Substitutions in a minibinder against a DUF4878 domain-containing protein

The target, a DUF4878 domain-containing protein from Pseudonocardiaceae: MRYMPAVAVFCVLGGLTACGSDQPVANSPTSSAVNSPTSAPVAASTTTDPSAEIEAAVRAYSDAYLNGQGEAYDMLSVRCKERMTRLSFIELVTLAKQTLGPQQISTFKIDQQAGDLARVTYTYAAKPEIDQRSEPWVREDAVWKQDDC

The starting binder, 92 residues long: QALALLGQESEEDRRNLLYLFREVAKSPEVREALREYVENGGDEESVEKARKAVMKQVKPIGANNPKLFIAYVRFLMKNGIRGVLDVIAELM

Predicted complex (target, then binder):
């Protein structure tokens, strides 16, 4: 019962069962001409890879968060922003900067992607205690947002 | 009843949260703010006062123990500030 209306909150952002076409394998530009050695495929760098978009968003969020930057709040999904105010979130990222400091993601992988939903796992070699496993991300208005809330 | 919210956490996070919340509950400022929170039925002013009091205690503890801080953040994001306040109040 409460699933039906709440599915709109959940499904609008995460049509989990939607079998959206997955196009991450469309990295054809990477191997145009199949690696001709002299013409090393510079053109591939102009193609927006959906997997690269997720990774770039995750790295930007991690960098903003661990540098105590309030703009990390704008990288949260609408659903997560409804659960926490900007001021409370800024206190969290400020503390994260003070206690953890900037950390680089050492490994990143997409565990699952289906349309506008993804789950990612990423690690920090210097601080493995803050590794994130199966963290949910959602694409809203063509922008990947952190949805772990 | 609010302690049941901890049941959804991993065993490690639950242990860390119990330790953290018990340490936070030792603060006289936190205890006073939570008493007011309960007495005032969780009105906005008492929530904000309690939130600030709790954060004052979380900061130094979390600065010395990242696992406690991360467990707190996960719990707060999942259950909201009222979930945090309710659990700490039950531990008092």
């Amino acid at each position: 019962m409460r699933y039906m209306p709440a599915v709109a909150v959940f499904c609008v952002l995460g049509g989990l069962t939607a079998c959206g076409s997955d196009q991450p394998v469309a990295n054809s530009p990477t191997s145009s001409a199949v690696n001709s050695p002299t013409s090393a495929p510079v053109a591939a760098s102009t193609t927006t890879d959906p997997s690269a978009e997720i990774e770039a968003a995750v790295r930007a969020y991690s960098d903003a968060y661990l540098n105590g930057q309030g703009e990390a709040y704008d990288m949260l999904s609408v659903r997560c922003k409804e659960r926490m105010t900007r001021l409370s979130f800024i206190e969290l990222v400020t503390l994260a900067k003070q206690t953890l400091g900037p950390q680089q993601i050492s490994t990143f992988k997409i565990d699952q992607q289906a349309g506008d939903l993804a789950r990612v796992t990423y690690t920090y070699a210097a601080k493995p205690e803050i590794d994130q496993r199966s963290e949910p991300w959602v694409r809203e208005d063509a922008v990947w947002k952190q949805d772990d809330c | 009843q609010a302690l049941a919210l901890l049941g959804q956490e991993s065993e490690e996070d639950r242990r860390n949260l119990l330790y953290l919340f018990r340490e936070v509950a030792k603060s006289p400022e936190v205890r006073e703010a939570l008493r007011e929170y309960v007495e005032n039925g969780g009105d906005e002013e008492s929530v904000e006062k309690a939130r600030k009091a709790v954060m004052k205690q979380v900061k130094p503890i979390g600065a010395n123990n990242p696992k406690l801080f991360i467990a707190y953040v996960r719990f707060l994001m999942k259950n909201g500030i009222r979930g945090v306040l309710d659990v700490i109040a039950e531990l008092m």

The site is a largely helical patch where target Met84, Leu92, Leu95, Ala96, Leu100 and Ile130 offer nonpolar surface alongside charged Arg83, Glu91 and Glu129. The binder meets it with helices 4 and 5. All structures and outcomes here are model predictions, untested by experiment. Each variant is made from, and compared with, the best design so far, called the incumbent.

Q: What happens when binder lysine 59 changes to valine and lysine 78 to glutamate?

A: Computed binding drops sharply, and the starting design stays. In that design, Lys59 rests against target Leu95, and the Lys78 backbone hydrogen-bonds to target Arg83. The variant cannot be placed reliably on the target, so its contacts offer no explanation and neither substitution can be blamed alone.

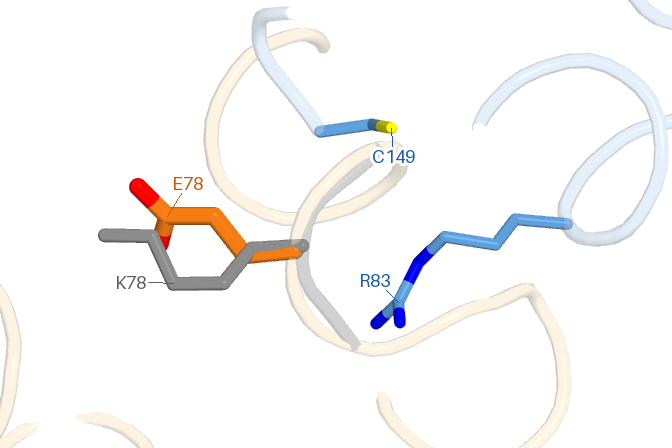
Lysine 78 to glutamate, overlaid on the earlier pose, with the old side chain gray, the new one orange, and target Arg83 and Cys149 blue. These views use one predicted model apiece and draw its polar contacts as dashes; the discussion ignores those that don't recur across predictions.

Q: How does methionine 55 to phenylalanine, in binder helix 4, fare?

A: Predicted affinity is higher, and this variant becomes the incumbent. Met55 only grazes target Glu91 and Leu92, whereas Phe55 sits against Glu91 and Leu95. The broad, rigid ring probably covers this stretch of helix better than flexible methionine. Binder Gly62 and Pro66 also gain contact with target Thr99, although binder Lys59 leaves target Leu95.

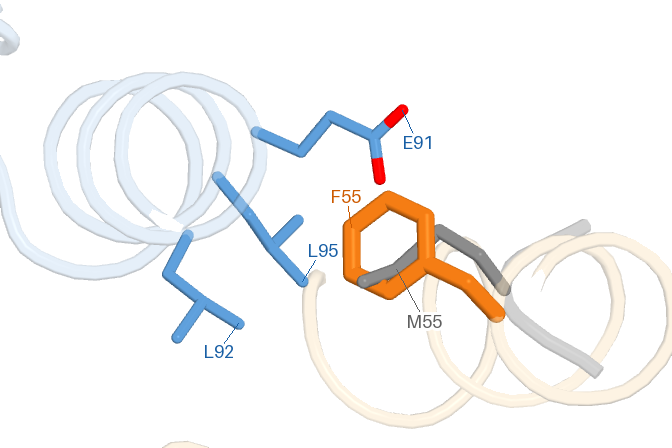
Methionine 55 to phenylalanine, with target Glu91, Leu92 and Leu95.

Q: What about proline 66 to valine, in binder helix 5?

A: It is predicted to be strongly deleterious, so proline stays. Pro66 lies against target Thr99 and Leu100, while the valine variant has no dependable pose. Proline often suits the beginning of a helix, and its rigidity may help position this one.

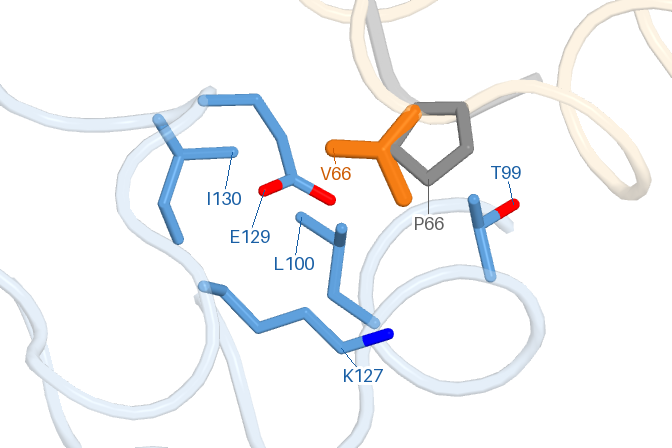
Proline 66 to valine, overlaid on the earlier pose, with target Thr99, Leu100, Lys127, Glu129 and Ile130.

Q: What does glycine 62 to isoleucine do in binder helix 4?

A: Computed binding goes up, and Ile62 joins Phe55 in the incumbent. Glycine offers a backbone hydrogen bond to target Thr99, while isoleucine brings a branched nonpolar side chain to target Leu95. Binder Lys59 also returns to that leucine. The gain may come from covering it more fully, or from steadying the helix by replacing a flexible glycine.

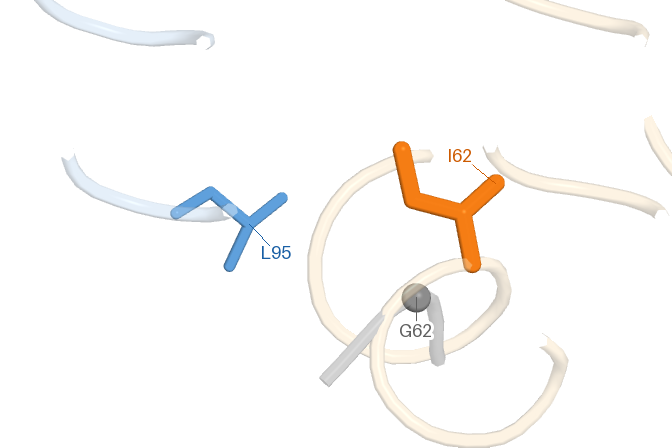
Glycine 62 to isoleucine, with target Leu95.

Q: What follows from arginine 82 to glutamate, in binder helix 6?

A: Predicted affinity is much lower, and the incumbent stands. Arg82 has no steady target contact. Glu82 reaches target Arg2, but hydrogen bonds from binder Arg51 to target Ser88 and from the binder Met77 backbone to target Arg83 disappear. The charge reversal may disturb the interface indirectly.

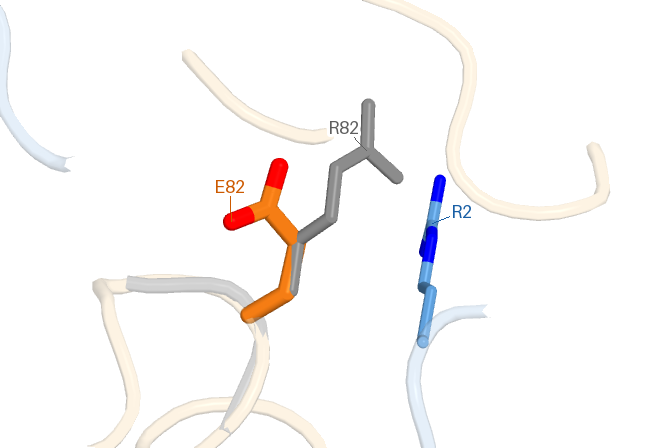
Arginine 82 to glutamate near target Arg2, with the old binder overlaid on the new pose.

Q: How does lysine 78 to asparagine, in binder helix 5, compare?

A: Computed binding falls steeply, so Lys78 is retained. Its backbone hydrogen bond to target Arg83 gives way to a faint contact with target Val7. The binder shifts, and its Pro66 and Ile70 leave target Glu129 and Ile130. Since asparagine could make the same backbone bond, lysine's contribution is probably indirect, perhaps through its charge or its greater liking for helices.

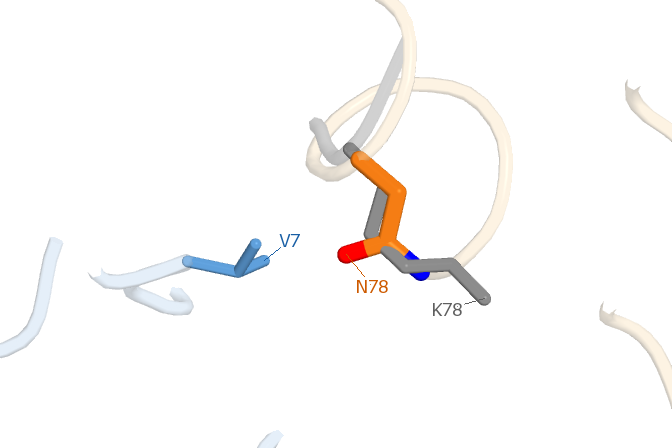
Lysine 78 to asparagine near target Val7, with the old binder overlaid on the new pose.

Q: What if binder glutamate 9 changes to isoleucine and methionine 77 to glutamate?

A: The pair is predicted to be highly deleterious and is dropped. Loop position 9 has no steady target contact either way. Met77 nestles against target Met84 and Cys149, whereas Glu77, in a shifted pose, only skims target Tyr65, Arg83, Met84 and Leu92. A carboxylate plausibly suits this mostly nonpolar spot poorly, though its effect is not isolated.

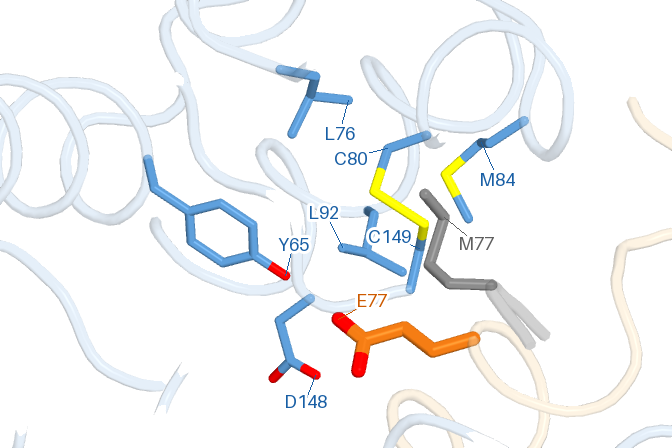
Methionine 77 to glutamate, with target residues including Tyr65, Met84, Leu92 and Cys149.

Q: What is the effect of alanine 63 to proline, in binder helix 4?

A: Predicted affinity is far lower, and alanine stays. Ala63 lightly touches target Leu95 and Thr99. Pro63 meets target Gln98, but the pose moves and binder Pro66 loses target Leu100 and Glu129. Proline lacks the amide hydrogen used in helical hydrogen bonding and may distort this end of the helix.

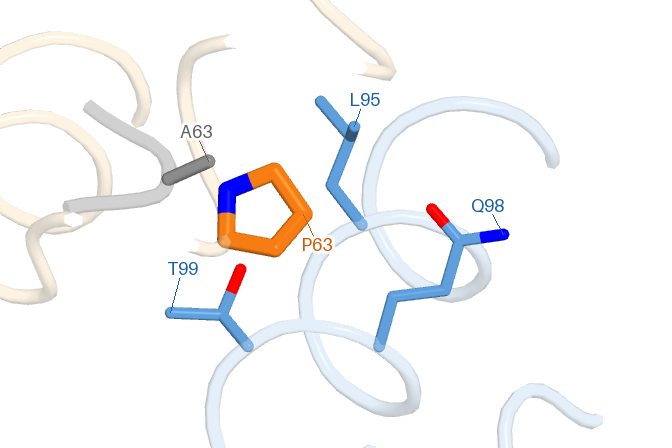
Alanine 63 to proline, with target Leu95, Gln98 and Thr99.

Q: And glutamate 9 to aspartate, in the binder loop?

A: Computed binding goes down a long way, leaving the incumbent in place. Neither residue holds a target contact, yet the pose shifts, and binder Arg51 and Arg74 lose their hydrogen bonds to target Ser88 and Gln132. The contacts do not explain why shortening this side chain matters so much.

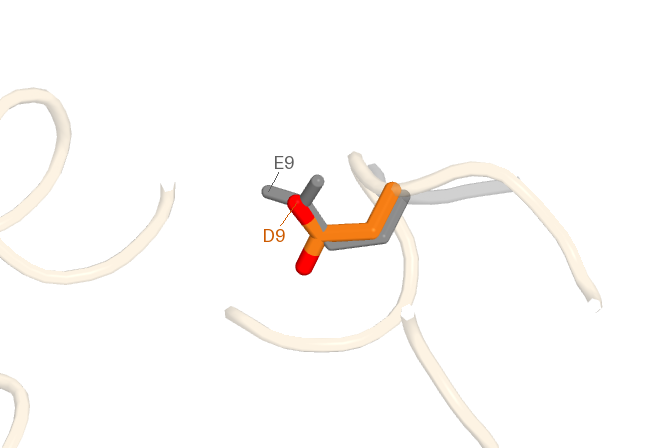
Glutamate 9 to aspartate, with the old binder overlaid on the new pose and no target residue near enough to draw.

Q: How does the binder respond to phenylalanine 55 to alanine with arginine 74 to glutamine?

A: Its predicted affinity is much lower, and neither substitution is kept. Ala55 loses the ring's contacts with target Glu91 and Leu95, while Gln74 preserves arginine's hydrogen bond to target Gln132. That points toward the missing ring, although the lost positive charge could also matter.

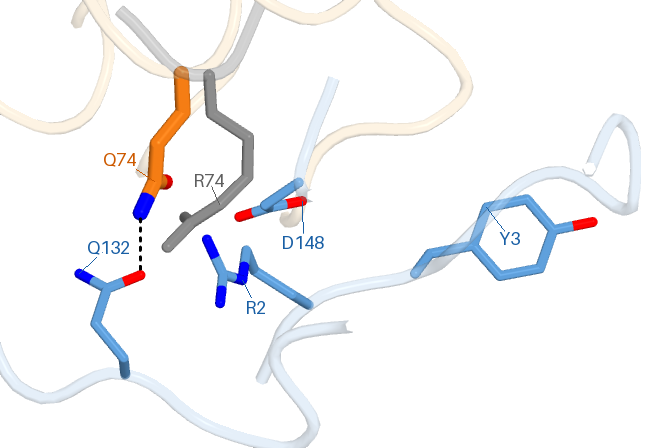
Arginine 74 to glutamine, with target Arg2, Tyr3, Gln132 and Asp148.

Q: What comes of binder glutamate 9 to leucine with phenylalanine 69 to leucine?

A: Computed binding goes down, and the incumbent remains. Leu69 keeps phenylalanine's contacts with target Leu95, Ala96 and Leu100 and adds Thr99, in a shifted pose. Position 9 still has no steady target contact, but the aspartate variant shows it is sensitive, so the decline cannot be assigned to Leu69.

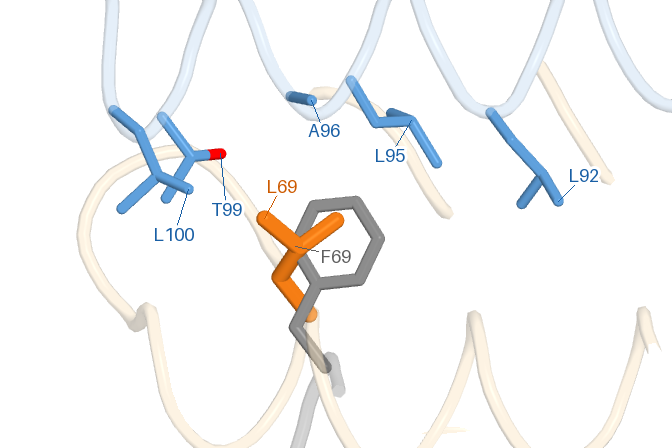
Phenylalanine 69 to leucine, with target Leu92, Leu95, Ala96, Thr99 and Leu100.

Q: What about binder lysine 59 to threonine with lysine 67 to serine?

A: This combination is predicted to be strongly deleterious, so both lysines stay. Lys59 lies along target Leu95 and Lys67 along target Glu129, and their shorter replacements scarcely reach these partners. Lysine's long carbon chain, and its positive charge near a glutamate, may both help, but the substitutions cannot be judged separately.

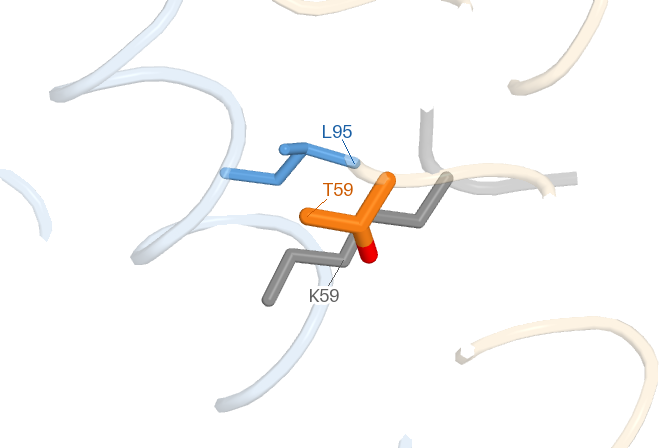
Lysine 59 to threonine, with target Leu95.

Q: What happens with binder asparagine 65 to serine and valine 73 to alanine?

A: Computed binding rises sharply, and both substitutions enter the incumbent. Loop residue Ser65 brushes target Thr99, where Asn65 has no steady contact, and Ala73 keeps valine's contact with target Leu92. The binder resettles, bringing its Arg51 against target Leu87 and Glu91 and its Phe55 against target Thr94. Smaller side chains may permit a closer fit, though neither earns the credit alone. Binder Ile62 leaves target Leu95, and the hydrogen bonds to target Ser88 and Gln132 vanish, so these contacts appear dispensable.

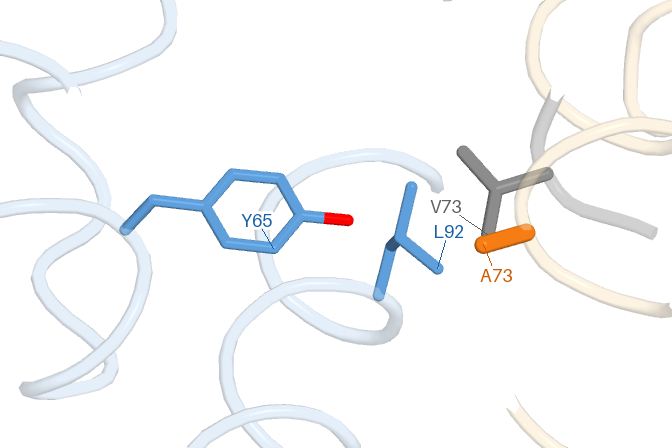
Valine 73 to alanine, with target Tyr65 and Leu92.

Q: How do binder phenylalanine 55 to glutamine and arginine 74 to glutamate fare together?

A: Predicted affinity is far lower, and the pair is set aside. Gln55 still meets target Glu91 but gives up Thr94 and Leu95. Position 74 has no steady target contact before or after. A need for a large nonpolar residue at 55 fits all its variants, though both removals of the ring also replace Arg74.

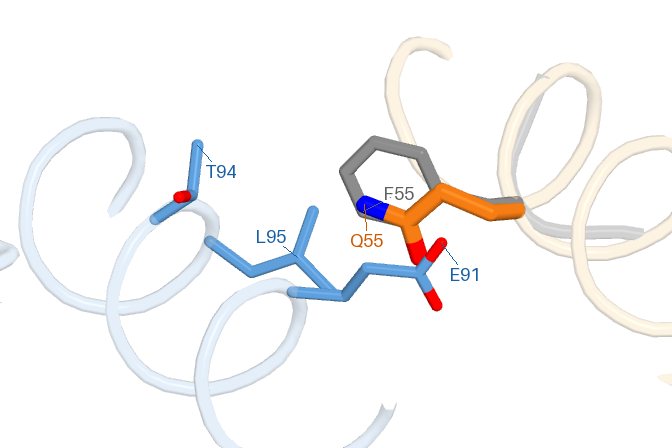
Phenylalanine 55 to glutamine, with target Glu91, Thr94 and Leu95.

Q: What does isoleucine 70 to methionine do in binder helix 5?

A: It is predicted to be about neutral, and Ile70 stays. Isoleucine touches target Glu129 and Ile130. Methionine keeps Ile130, while binder Lys67 picks up Glu129. Either nonpolar side chain seems adequate beside this target loop.

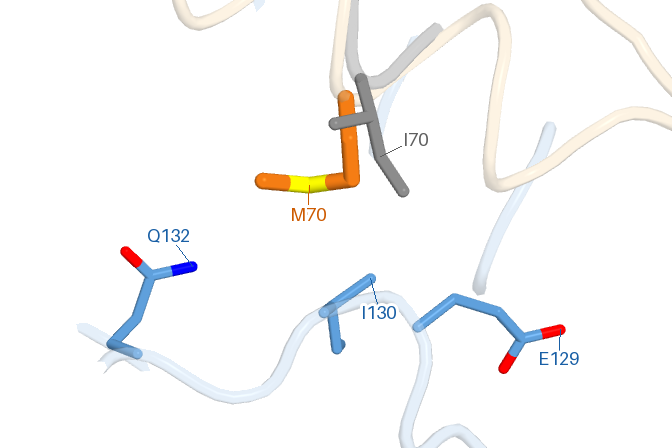
Isoleucine 70 to methionine, with target Glu129, Ile130 and Gln132.

Q: What is the effect of phenylalanine 69 to asparagine, in the same binder helix?

A: Computed binding is essentially unchanged, and the incumbent keeps Phe69. The ring spans target Tyr65, Leu92, Leu95, Ala96, Thr99 and Leu100. Asn69 retains Thr99 and Leu100 and hydrogen-bonds to the target Leu95 backbone. That bond may offset the lost packing, helped by new contacts from binder Ala63 to target Thr99 and binder Tyr72 to target Leu92.

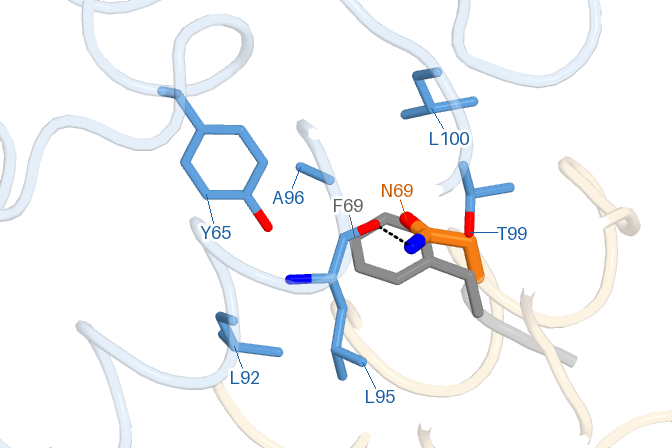
Phenylalanine 69 to asparagine, with target Tyr65, Leu92, Leu95, Ala96, Thr99 and Leu100.

Q: What follows from binder glutamate 9 to tryptophan with arginine 51 to glutamine?

A: Predicted affinity is lower, and neither is carried forward. Gln51 still lies against target Leu87 and Glu91, but trades arginine's salt bridge with Glu91 for hydrogen bonds to target Ser88 and Glu91. Losing the charge pair may be costly, though position 9, again without a steady target contact, could also be responsible.

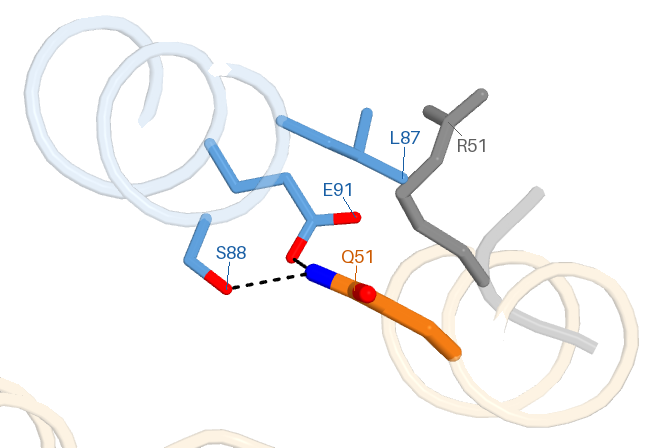
Arginine 51 to glutamine, with target Leu87, Ser88 and Glu91.

The best design overall combines methionine 55 to phenylalanine, glycine 62 to isoleucine, asparagine 65 to serine and valine 73 to alanine. Its predicted affinity is much higher than the starting design's, and its interface is modelled with confidence.

Its sequence: QALALLGQESEEDRRNLLYLFREVAKSPEVREALREYVENGGDEESVEKARKAVFKQVKPIIANSPKLFIAYARFLMKNGIRGVLDVIAELM

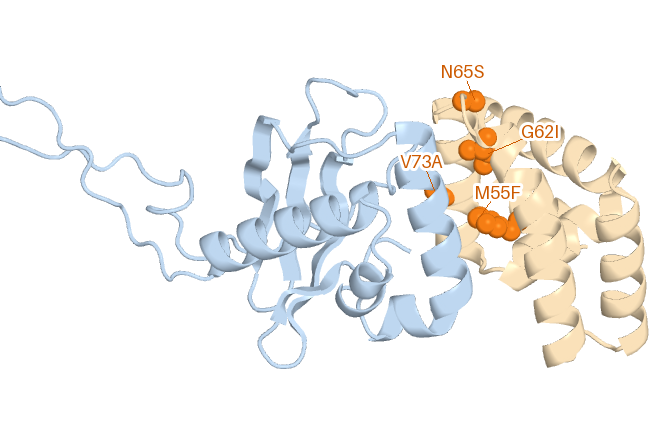
The final complex, with the target pale blue, the binder pale orange, and side chains that differ from the start as orange spheres.

The predictions favor a binder that covers the nonpolar surface around target Leu92 and Leu95. On binder helix 4, that means a large aromatic residue at 55 and isoleucine over glycine at 62, each supported by a single substitution. Binder Val58 and Lys59 add cover for target Leu95, and a positive Arg51 pairs with target Glu91.

On binder helix 5, the favored arrangement places Pro66 against target Thr99 and Leu100, and nonpolar Leu76 and Met77 against target Met84 and Leu92. Small residues at binder positions 65 and 73 are favored as a pair. Position 70 accepts isoleucine or methionine, and position 69, despite its broad contacts, accepts asparagine in place of phenylalanine.

Within the binder, the predictions argue against proline at 63, valine at 66 and asparagine at 78. Less directly, paired substitutions caution against small or polar residues at 55, a negative charge at 77, and shortening Lys59 and Lys67. They also favor keeping Glu9 and Arg82, even though neither makes steady contact with the target.